# Mutating a nanobody against a C_GCAxxG_C_C family protein

The target is a C_GCAxxG_C_C family protein from Thermodesulfobacteriota, possibly a single domain of it.

Target sequence: MVEATTSVDRFLNGYGCSQAILTHFCEQFDMDQLTALKISSAFPAGMQMAGICGAVTGAYMVLGLNFADQESCHSAGRTQVYEAVAEFTQRFRECHNTLDCKELLGCNIMTAEGKATADQENLFKTVCPTFVEDATRILQEMMASPGKPDKTLEVKS

Starting nanobody, numbered sequentially like the target rather than by an antibody scheme: QVQLVESGGGLVQAGGSLRLSCTASGRTSSIMLIAWFRQAPGKERDRVSAINWSFGGTWYHDSVKGRFTISRDNAKNTVYLQMNSLKPEDTAVYYCAALGRGRRPNNPSDFYWGQGTQVTVSS

Computed backbone of the complex, before any changes:
Amino acid sequence: MVEATTSVDRFLNGYGCSQAILTHFCEQFDMDQLTALKISSAFPAGMQMAGICGAVTGAYMVLGLNFADQESCHSAGRTQVYEAVAEFTQRFRECHNTLDCKELLGCNIMTAEGKATADQENLFKTVCPTFVEDATRILQEMMASPGKPDKTLEVKS
Amino acid sequence: QVQLVESGGGLVQAGGSLRLSCTASGRTSSIMLIAWFRQAPGKERDRVSAINWSFGGTWYHDSVKGRFTISRDNAKNTVYLQMNSLKPEDTAVYYCAALGRGRRPNNPSDFYWGQGTQVTVSS
Repeated sequence: MVEATTSVDRFLNGYGCSQAILTHFCEQFDMDQLTALKISSAFPAGMQMAGICGAVTGAYMVLGLNFADQESCHSAGRTQVYEAVAEFTQRFRECHNTLDCKELLGCNIMTAEGKATADQENLFKTVCPTFVEDATRILQEMMASPGKPDKTLEVKS
Repeated sequence: QVQLVESGGGLVQAGGSLRLSCTASGRTSSIMLIAWFRQAPGKERDRVSAINWSFGGTWYHDSVKGRFTISRDNAKNTVYLQMNSLKPEDTAVYYCAALGRGRRPNNPSDFYWGQGTQVTVSS
């Protein structure tokens, strides 16, 4: 399972949301830290557009690493990845109602006014760690019980 | 549903100290952050300080920075506001407020509110 250093610890030490999540999980998929850091670097701040939260896009990268294989080069082989994305998205929305960075923060951090608000209220330290934590927890639950979107243990029947 | 109970308010002379407590109960696992607000007579409610419930990231309004310290004890579901070097202009009703998951940090109506505790600083 995932090692002791948490995604939230990485985030609080300067990693972007997506970077914190991907670098936390990457080594169990034989991806080195630098590669994970580079790939995930474009996704913080809602993909630099105040769009989808970096905790969510980071999680999607992990879902690809966990659920994709060589058959995922074909659209039919991506079904299990798309199902995992749908499941993660549903669980994240149950926690937070939205994936959208500007709705999660209540301001658009790609505007001067929205960025000033986030800085003045320190939203990246007071609010965003929770998104990183929740995304990480959902990933851990999904990878511990593959094929069980209702959170029951491995299928027994 | 989160319930909040404040305590620790009172009368203190300028330069003195008080420690406010805010104890949460109910669905405390849903809490993202706890904030302290204050409302002086005839004024709007102002945000004073905030702390992330699980991870402890903090924020302070400039008017209290260096004098007030917010902290938490999650084993007791309690957040503290240590108020040092108090000034008469700190006189207000202090409210503890919780923001739950799925709620907006920029909207006061999205918070769960305590009933408030009076802090009076005499000169």

All structures and binding effects described here are computed, and would need experiments to confirm them.

Mutant 1. R104Q replaces a CDR3 arginine that only grazes the target's E103. If the binder takes on this mutation, its engagement with the target is predicted to improve. The glutamine packs against E103 and forms a hydrogen bond to its backbone. Although arginine might seem the natural partner for a glutamate, it makes no salt bridge here, and the shorter, neutral amide probably fits the nearby main chain better. The mutant becomes the current lead.

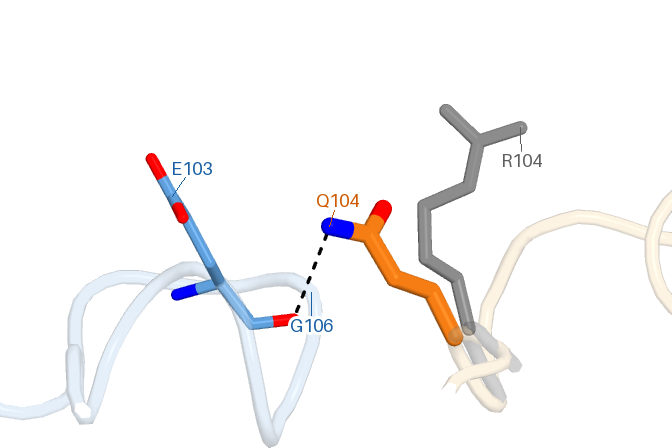
R104Q beside target residues E103 and G106, with the old side chain in gray, the new one in orange and the target's residues in blue. Only one of the repeated predictions is pictured each time, with dashes for its possible hydrogen bonds; a bond that most other predictions lack is treated as absent in the text.

Mutant 2. A50T alters a CDR2 alanine in faint contact with the target's T126. The binder carrying it is predicted to match the current lead in binding. The larger threonine packs against T126 but adds no hydrogen bond, and the extra contact seems too modest to matter. Alanine is retained.

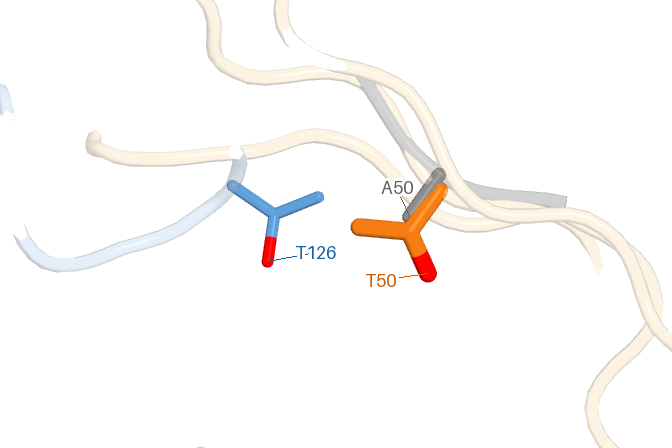
A50T and target residue T126.

Mutant 3. N106T changes a CDR3 asparagine that, in the current lead, just brushes the target's G106. In the model, this variant behaves as an improved binder. The threonine hydrogen-bonds to the backbone of the target's L105 and G106 and packs against G106. A target glycine leaves its main chain accessible, which plausibly suits a short side chain offering both a hydroxyl for bonding and a methyl for packing. The current lead is now R104Q+N106T.

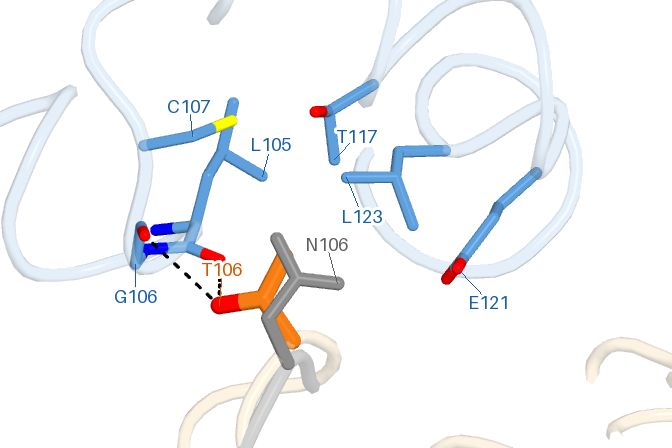
N106T with target residues L105, G106, C107, T117, E121 and L123.

Mutant 4. N52T replaces a CDR2 asparagine that packs on the target's T126 and hydrogen-bonds both to that residue's backbone and to T130. Taken on its own, the mutation appears to disfavor predicted binding. Threonine keeps the bond to T126 but loses the packing and the link to T130. Backbone hydrogen bonds also disappear elsewhere, from binder T58 to target N122 and from binder G102 to target C95. The branched amide of asparagine can bridge separate partners, and this bridge may help seat the whole binder. N52 stays.

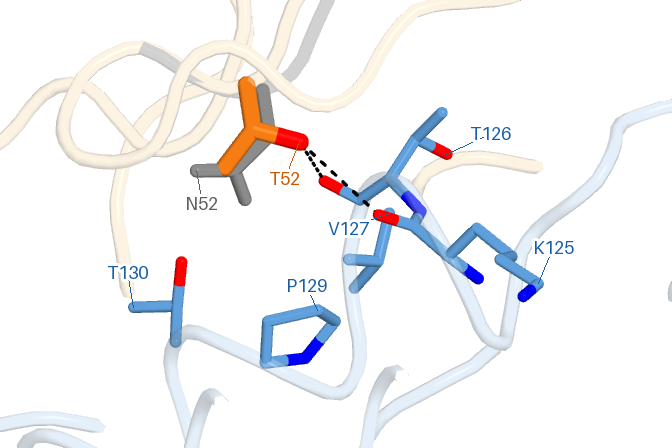
N52T with target residues K125, T126, V127, P129 and T130.

Mutant 5. M32S shortens a CDR1 methionine that lies against the target's V127 and T130. With this mutation, the binder's engagement is expected to be severely impaired. Serine still touches T130 but no longer reaches V127, and a new contact between binder L33 and target T126 does not compensate. The likely cause is that a small polar group cannot cover this helix surface as a long, flexible, nonpolar side chain does. Methionine is kept.

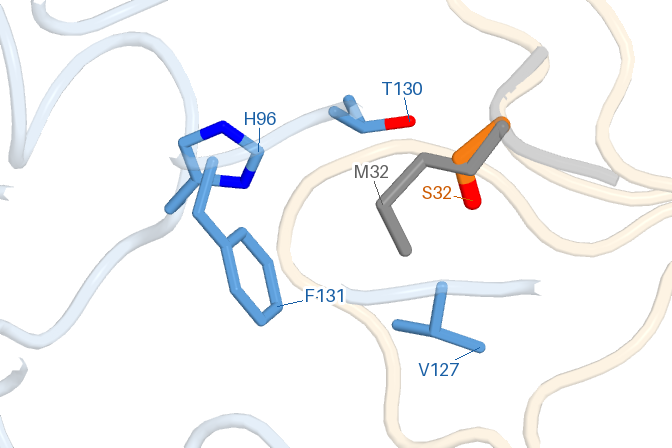
M32S with target residues H96, V127, T130 and F131.

Mutant 6. Q104G removes the CDR3 glutamine side chain, which in the current lead hydrogen-bonds to the backbone of the target's E103 and packs on its G106. The resulting binder is predicted to underperform the current lead. Glycine makes only a glancing contact with the target's L104, and binder T106 loses its hydrogen bond to the target's L105. Together with mutant 1, this suggests that glutamine contributes through contacts of its own, beyond simply removing the arginine, and that it may also steady the loop. Q104 remains.

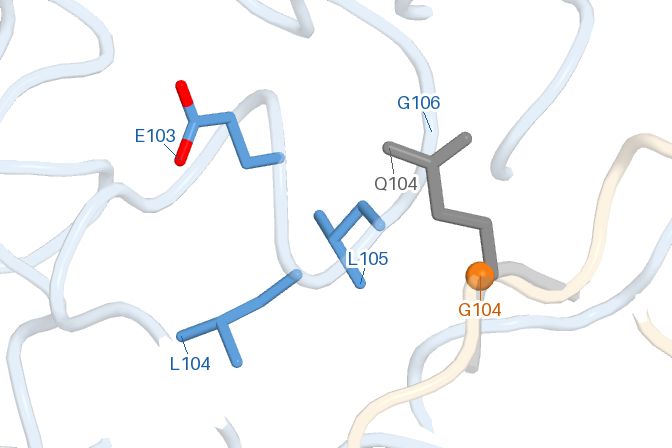
Q104G with target residues E103, L104, L105 and G106.

Mutant 7. A50T is tried again, now on R104Q+N106T, where the CDR2 alanine still only skims the target's T126. The variant is computed to be equivalent to the current lead. Threonine once more packs on T126, so in both backgrounds a closer contact brings no clear benefit. The mutation is not carried forward.

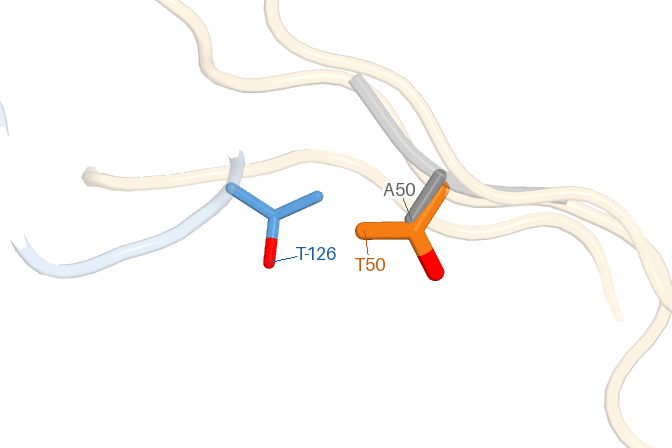
A50T in the R104Q+N106T background, beside target residue T126.

Mutant 8. P105I replaces a CDR3 proline that rests against a nonpolar patch formed by the target's L105, L123 and V127. By itself, this mutation appears to weaken modelled binding. Isoleucine retains only the V127 contact. Binder R101 gains packing on the target's D134, but binder R47 and W59 lose their packing on E121 and Q120, respectively, and binder T106 loses its bond to the target's L105. Hydrophobicity alone is evidently not enough: the proline ring probably both fits the patch and holds CDR3 in shape. Proline is retained.

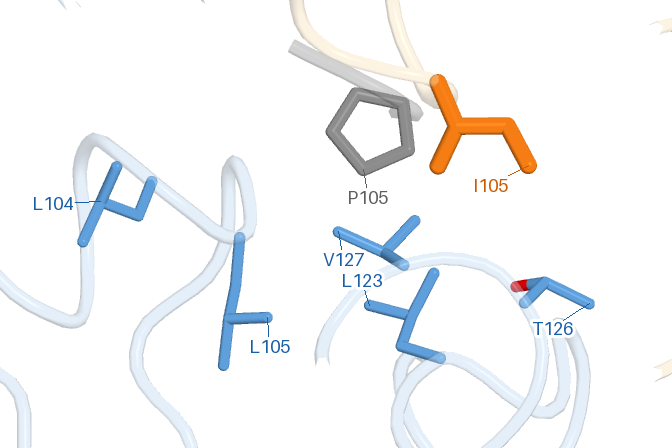
P105I with target residues L104, L105, L123, T126 and V127.

Mutant 9. T106S takes the methyl group off the CDR3 threonine that packs on the target's G106 and bonds to the backbone of L105 and G106. If the binder adopts this mutation, its predicted engagement is reduced. Serine preserves the hydrogen bond to G106 but gives up the packing and the bond to L105. The methyl therefore seems both to supply contact and to orient the hydroxyl, which would explain why threonine fares better than either serine or asparagine. T106 stays.

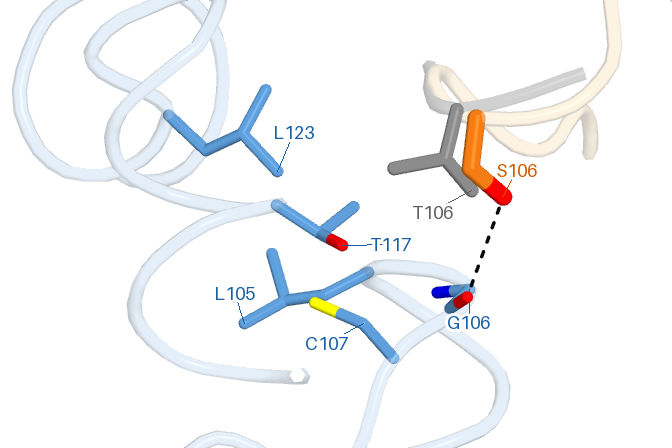
T106S with target residues L105, G106, C107, T117 and L123.

Mutant 10. G102A adds a methyl group to a CDR3 glycine whose main chain hydrogen-bonds to the backbone of the target's C95 and to N97. This binder falls short of the current lead in predicted binding. Alanine packs on the target's H96, but the hydrogen bonds are gone. Glycine can approach closely and adopt backbone angles that other residues disfavor, and either property could be what this site requires. The current lead is unchanged.

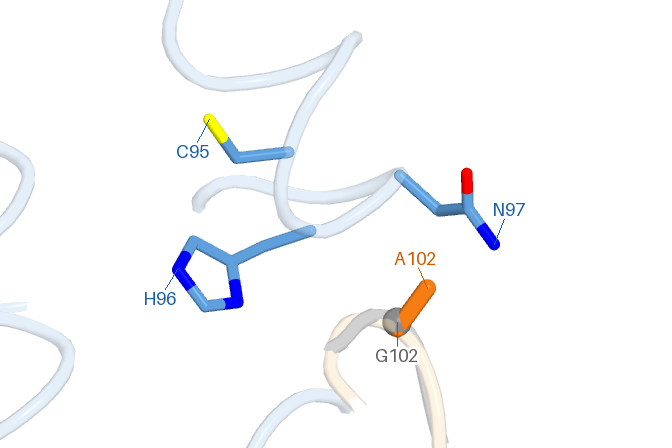
G102A with target residues C95, H96 and N97.

Mutant 11. G102Q puts a longer, polar side chain on the same glycine, the main-chain partner of the target's C95 and N97. The variant is modelled as a badly compromised binder. Glutamine hydrogen-bonds to the backbone of the target's E94 and packs on C95, H96 and N97, yet the original main-chain bonds are again lost. Since it fares worse than alanine, added bulk probably displaces the loop at a cost that new contacts cannot repay. Glycine is kept.

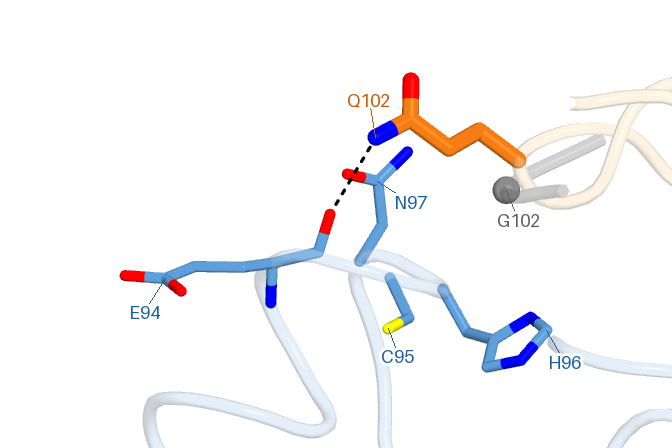
G102Q with target residues E94, C95, H96 and N97.

Mutant 12. G57T gives a side chain to a CDR2 glycine that has only slight contact with the target's K125 and T126. Taken alone, the mutation appears to favor predicted binding. Threonine packs on the target's L12 and K125 and hydrogen-bonds to the K125 backbone, while binder L33 comes to rest against T126. Unlike G102, this glycine has no hydrogen bonds to the target to lose, and it seems to leave room that a small, partly polar side chain can fill. The current lead becomes R104Q+N106T+G57T.

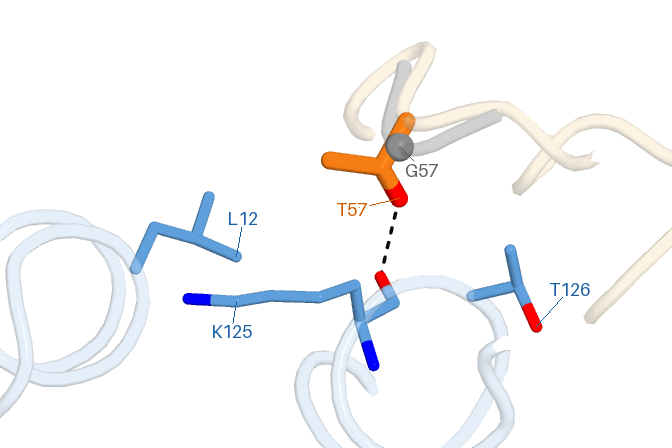
G57T with target residues L12, K125 and T126.

Mutant 13. W59K replaces a CDR2 tryptophan that lies across the target's Q120, E121 and N122 and hydrogen-bonds to the Q120 backbone. With lysine here, engagement is predicted to be greatly impaired. The model cannot place this mutant on the target with confidence, so its contacts are unknown. Presumably a flexible, charged chain cannot stand in for the broad indole ring and its hydrogen-bond donor, even with the acidic E121 nearby. Tryptophan remains.

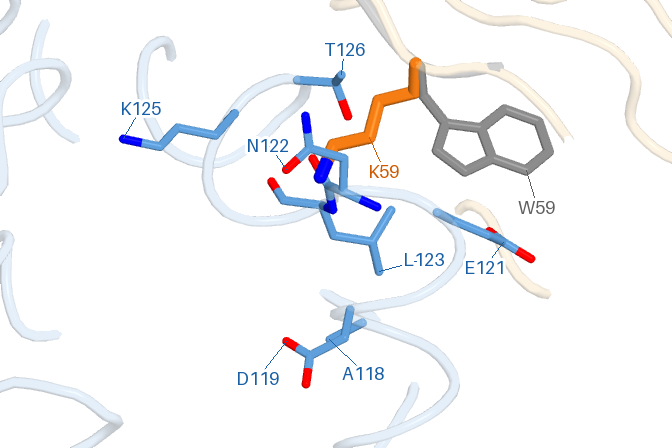
W59K laid onto the earlier design's pose, with target residues A118, D119, E121, N122, L123, K125 and T126.

Mutant 14. T58Y enlarges a CDR2 threonine that hydrogen-bonds through its main chain to the target's N122. The binder carrying it is expected to bind about as well as the current lead. Tyrosine keeps that bond and adds no new contact. Because the interaction belongs to the backbone, the identity of the side chain probably matters little. T58 is retained.

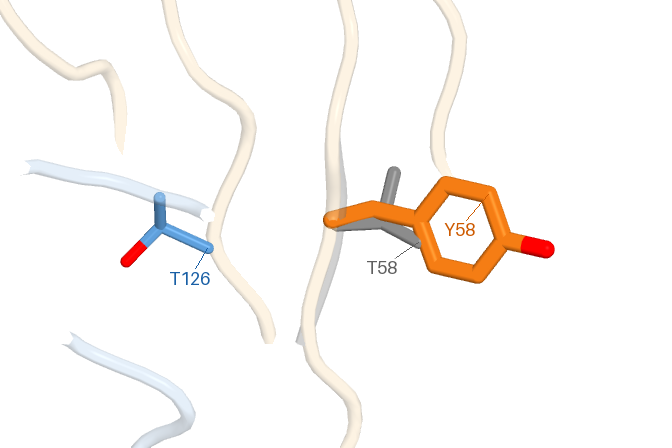
T58Y and target residue T126.

Mutant 15. S54A removes the hydroxyl from a CDR2 serine that sits just within reach of the target's E133. The variant behaves in the model as the equal of the current lead. Alanine only grazes the target's V2 and E133, suggesting a peripheral position where neither side chain contributes much. Serine stays.

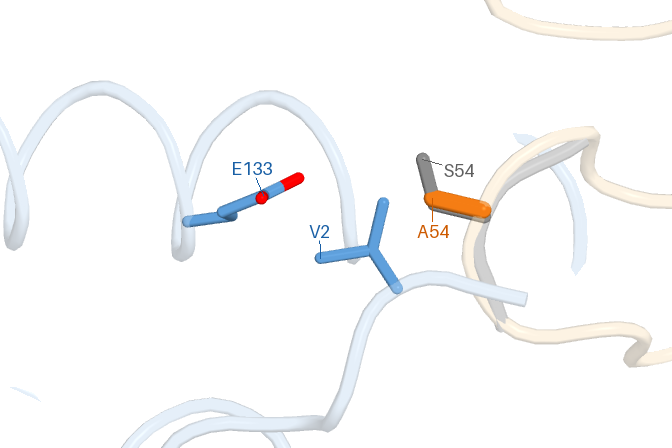
S54A with target residues V2 and E133.

The best design overall is G57T+R104Q+N106T. It is predicted to bind far better than the starting nanobody, and its interface is modelled with confidence.

Final sequence: QVQLVESGGGLVQAGGSLRLSCTASGRTSSIMLIAWFRQAPGKERDRVSAINWSFGTTWYHDSVKGRFTISRDNAKNTVYLQMNSLKPEDTAVYYCAALGRGRQPTNPSDFYWGQGTQVTVSS

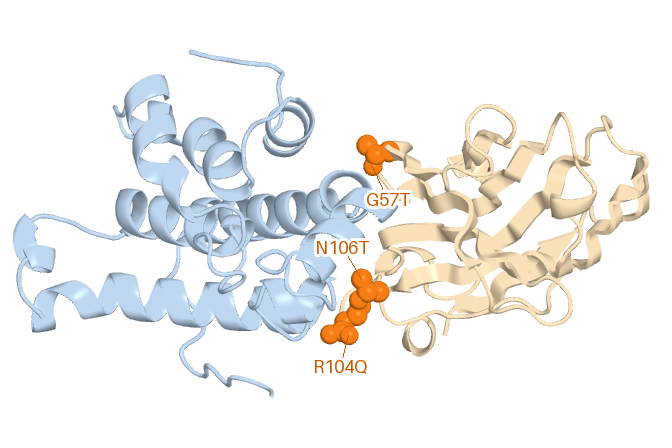
The whole final complex, with the target in pale blue, the binder in pale orange and the side chains that differ from the start as orange spheres.

Against this target, the predictions favor compact, neutral side chains that hydrogen-bond to exposed backbone while packing beside it. Binder T57 does this at the target's K125, Q104 at E103, and T106 at L105 and G106.

They also favor keeping a long nonpolar side chain at binder position 32 near the target's T130, an asparagine at 52 to bridge T126 and T130, and a tryptophan at 59 across Q120 to N122. CDR3 is best served by glycine at 102, against the target's C95 and N97, and proline at 105, on the patch formed by L105, L123 and V127. Binder F55 packs on the target's V8, P129 and E133, and salt bridges join binder R47 to E121 and R101 to E133 and D134, but these positions are not mutated here and their importance is untested.

The changes the predictions disfavor are adding a side chain at binder position 102, trimming those at 32, 104 or 106, and substituting threonine at 52, lysine at 59 or isoleucine at 105. Positions 50, 54 and 58 tolerate the mutations tried, with no clear predicted gain.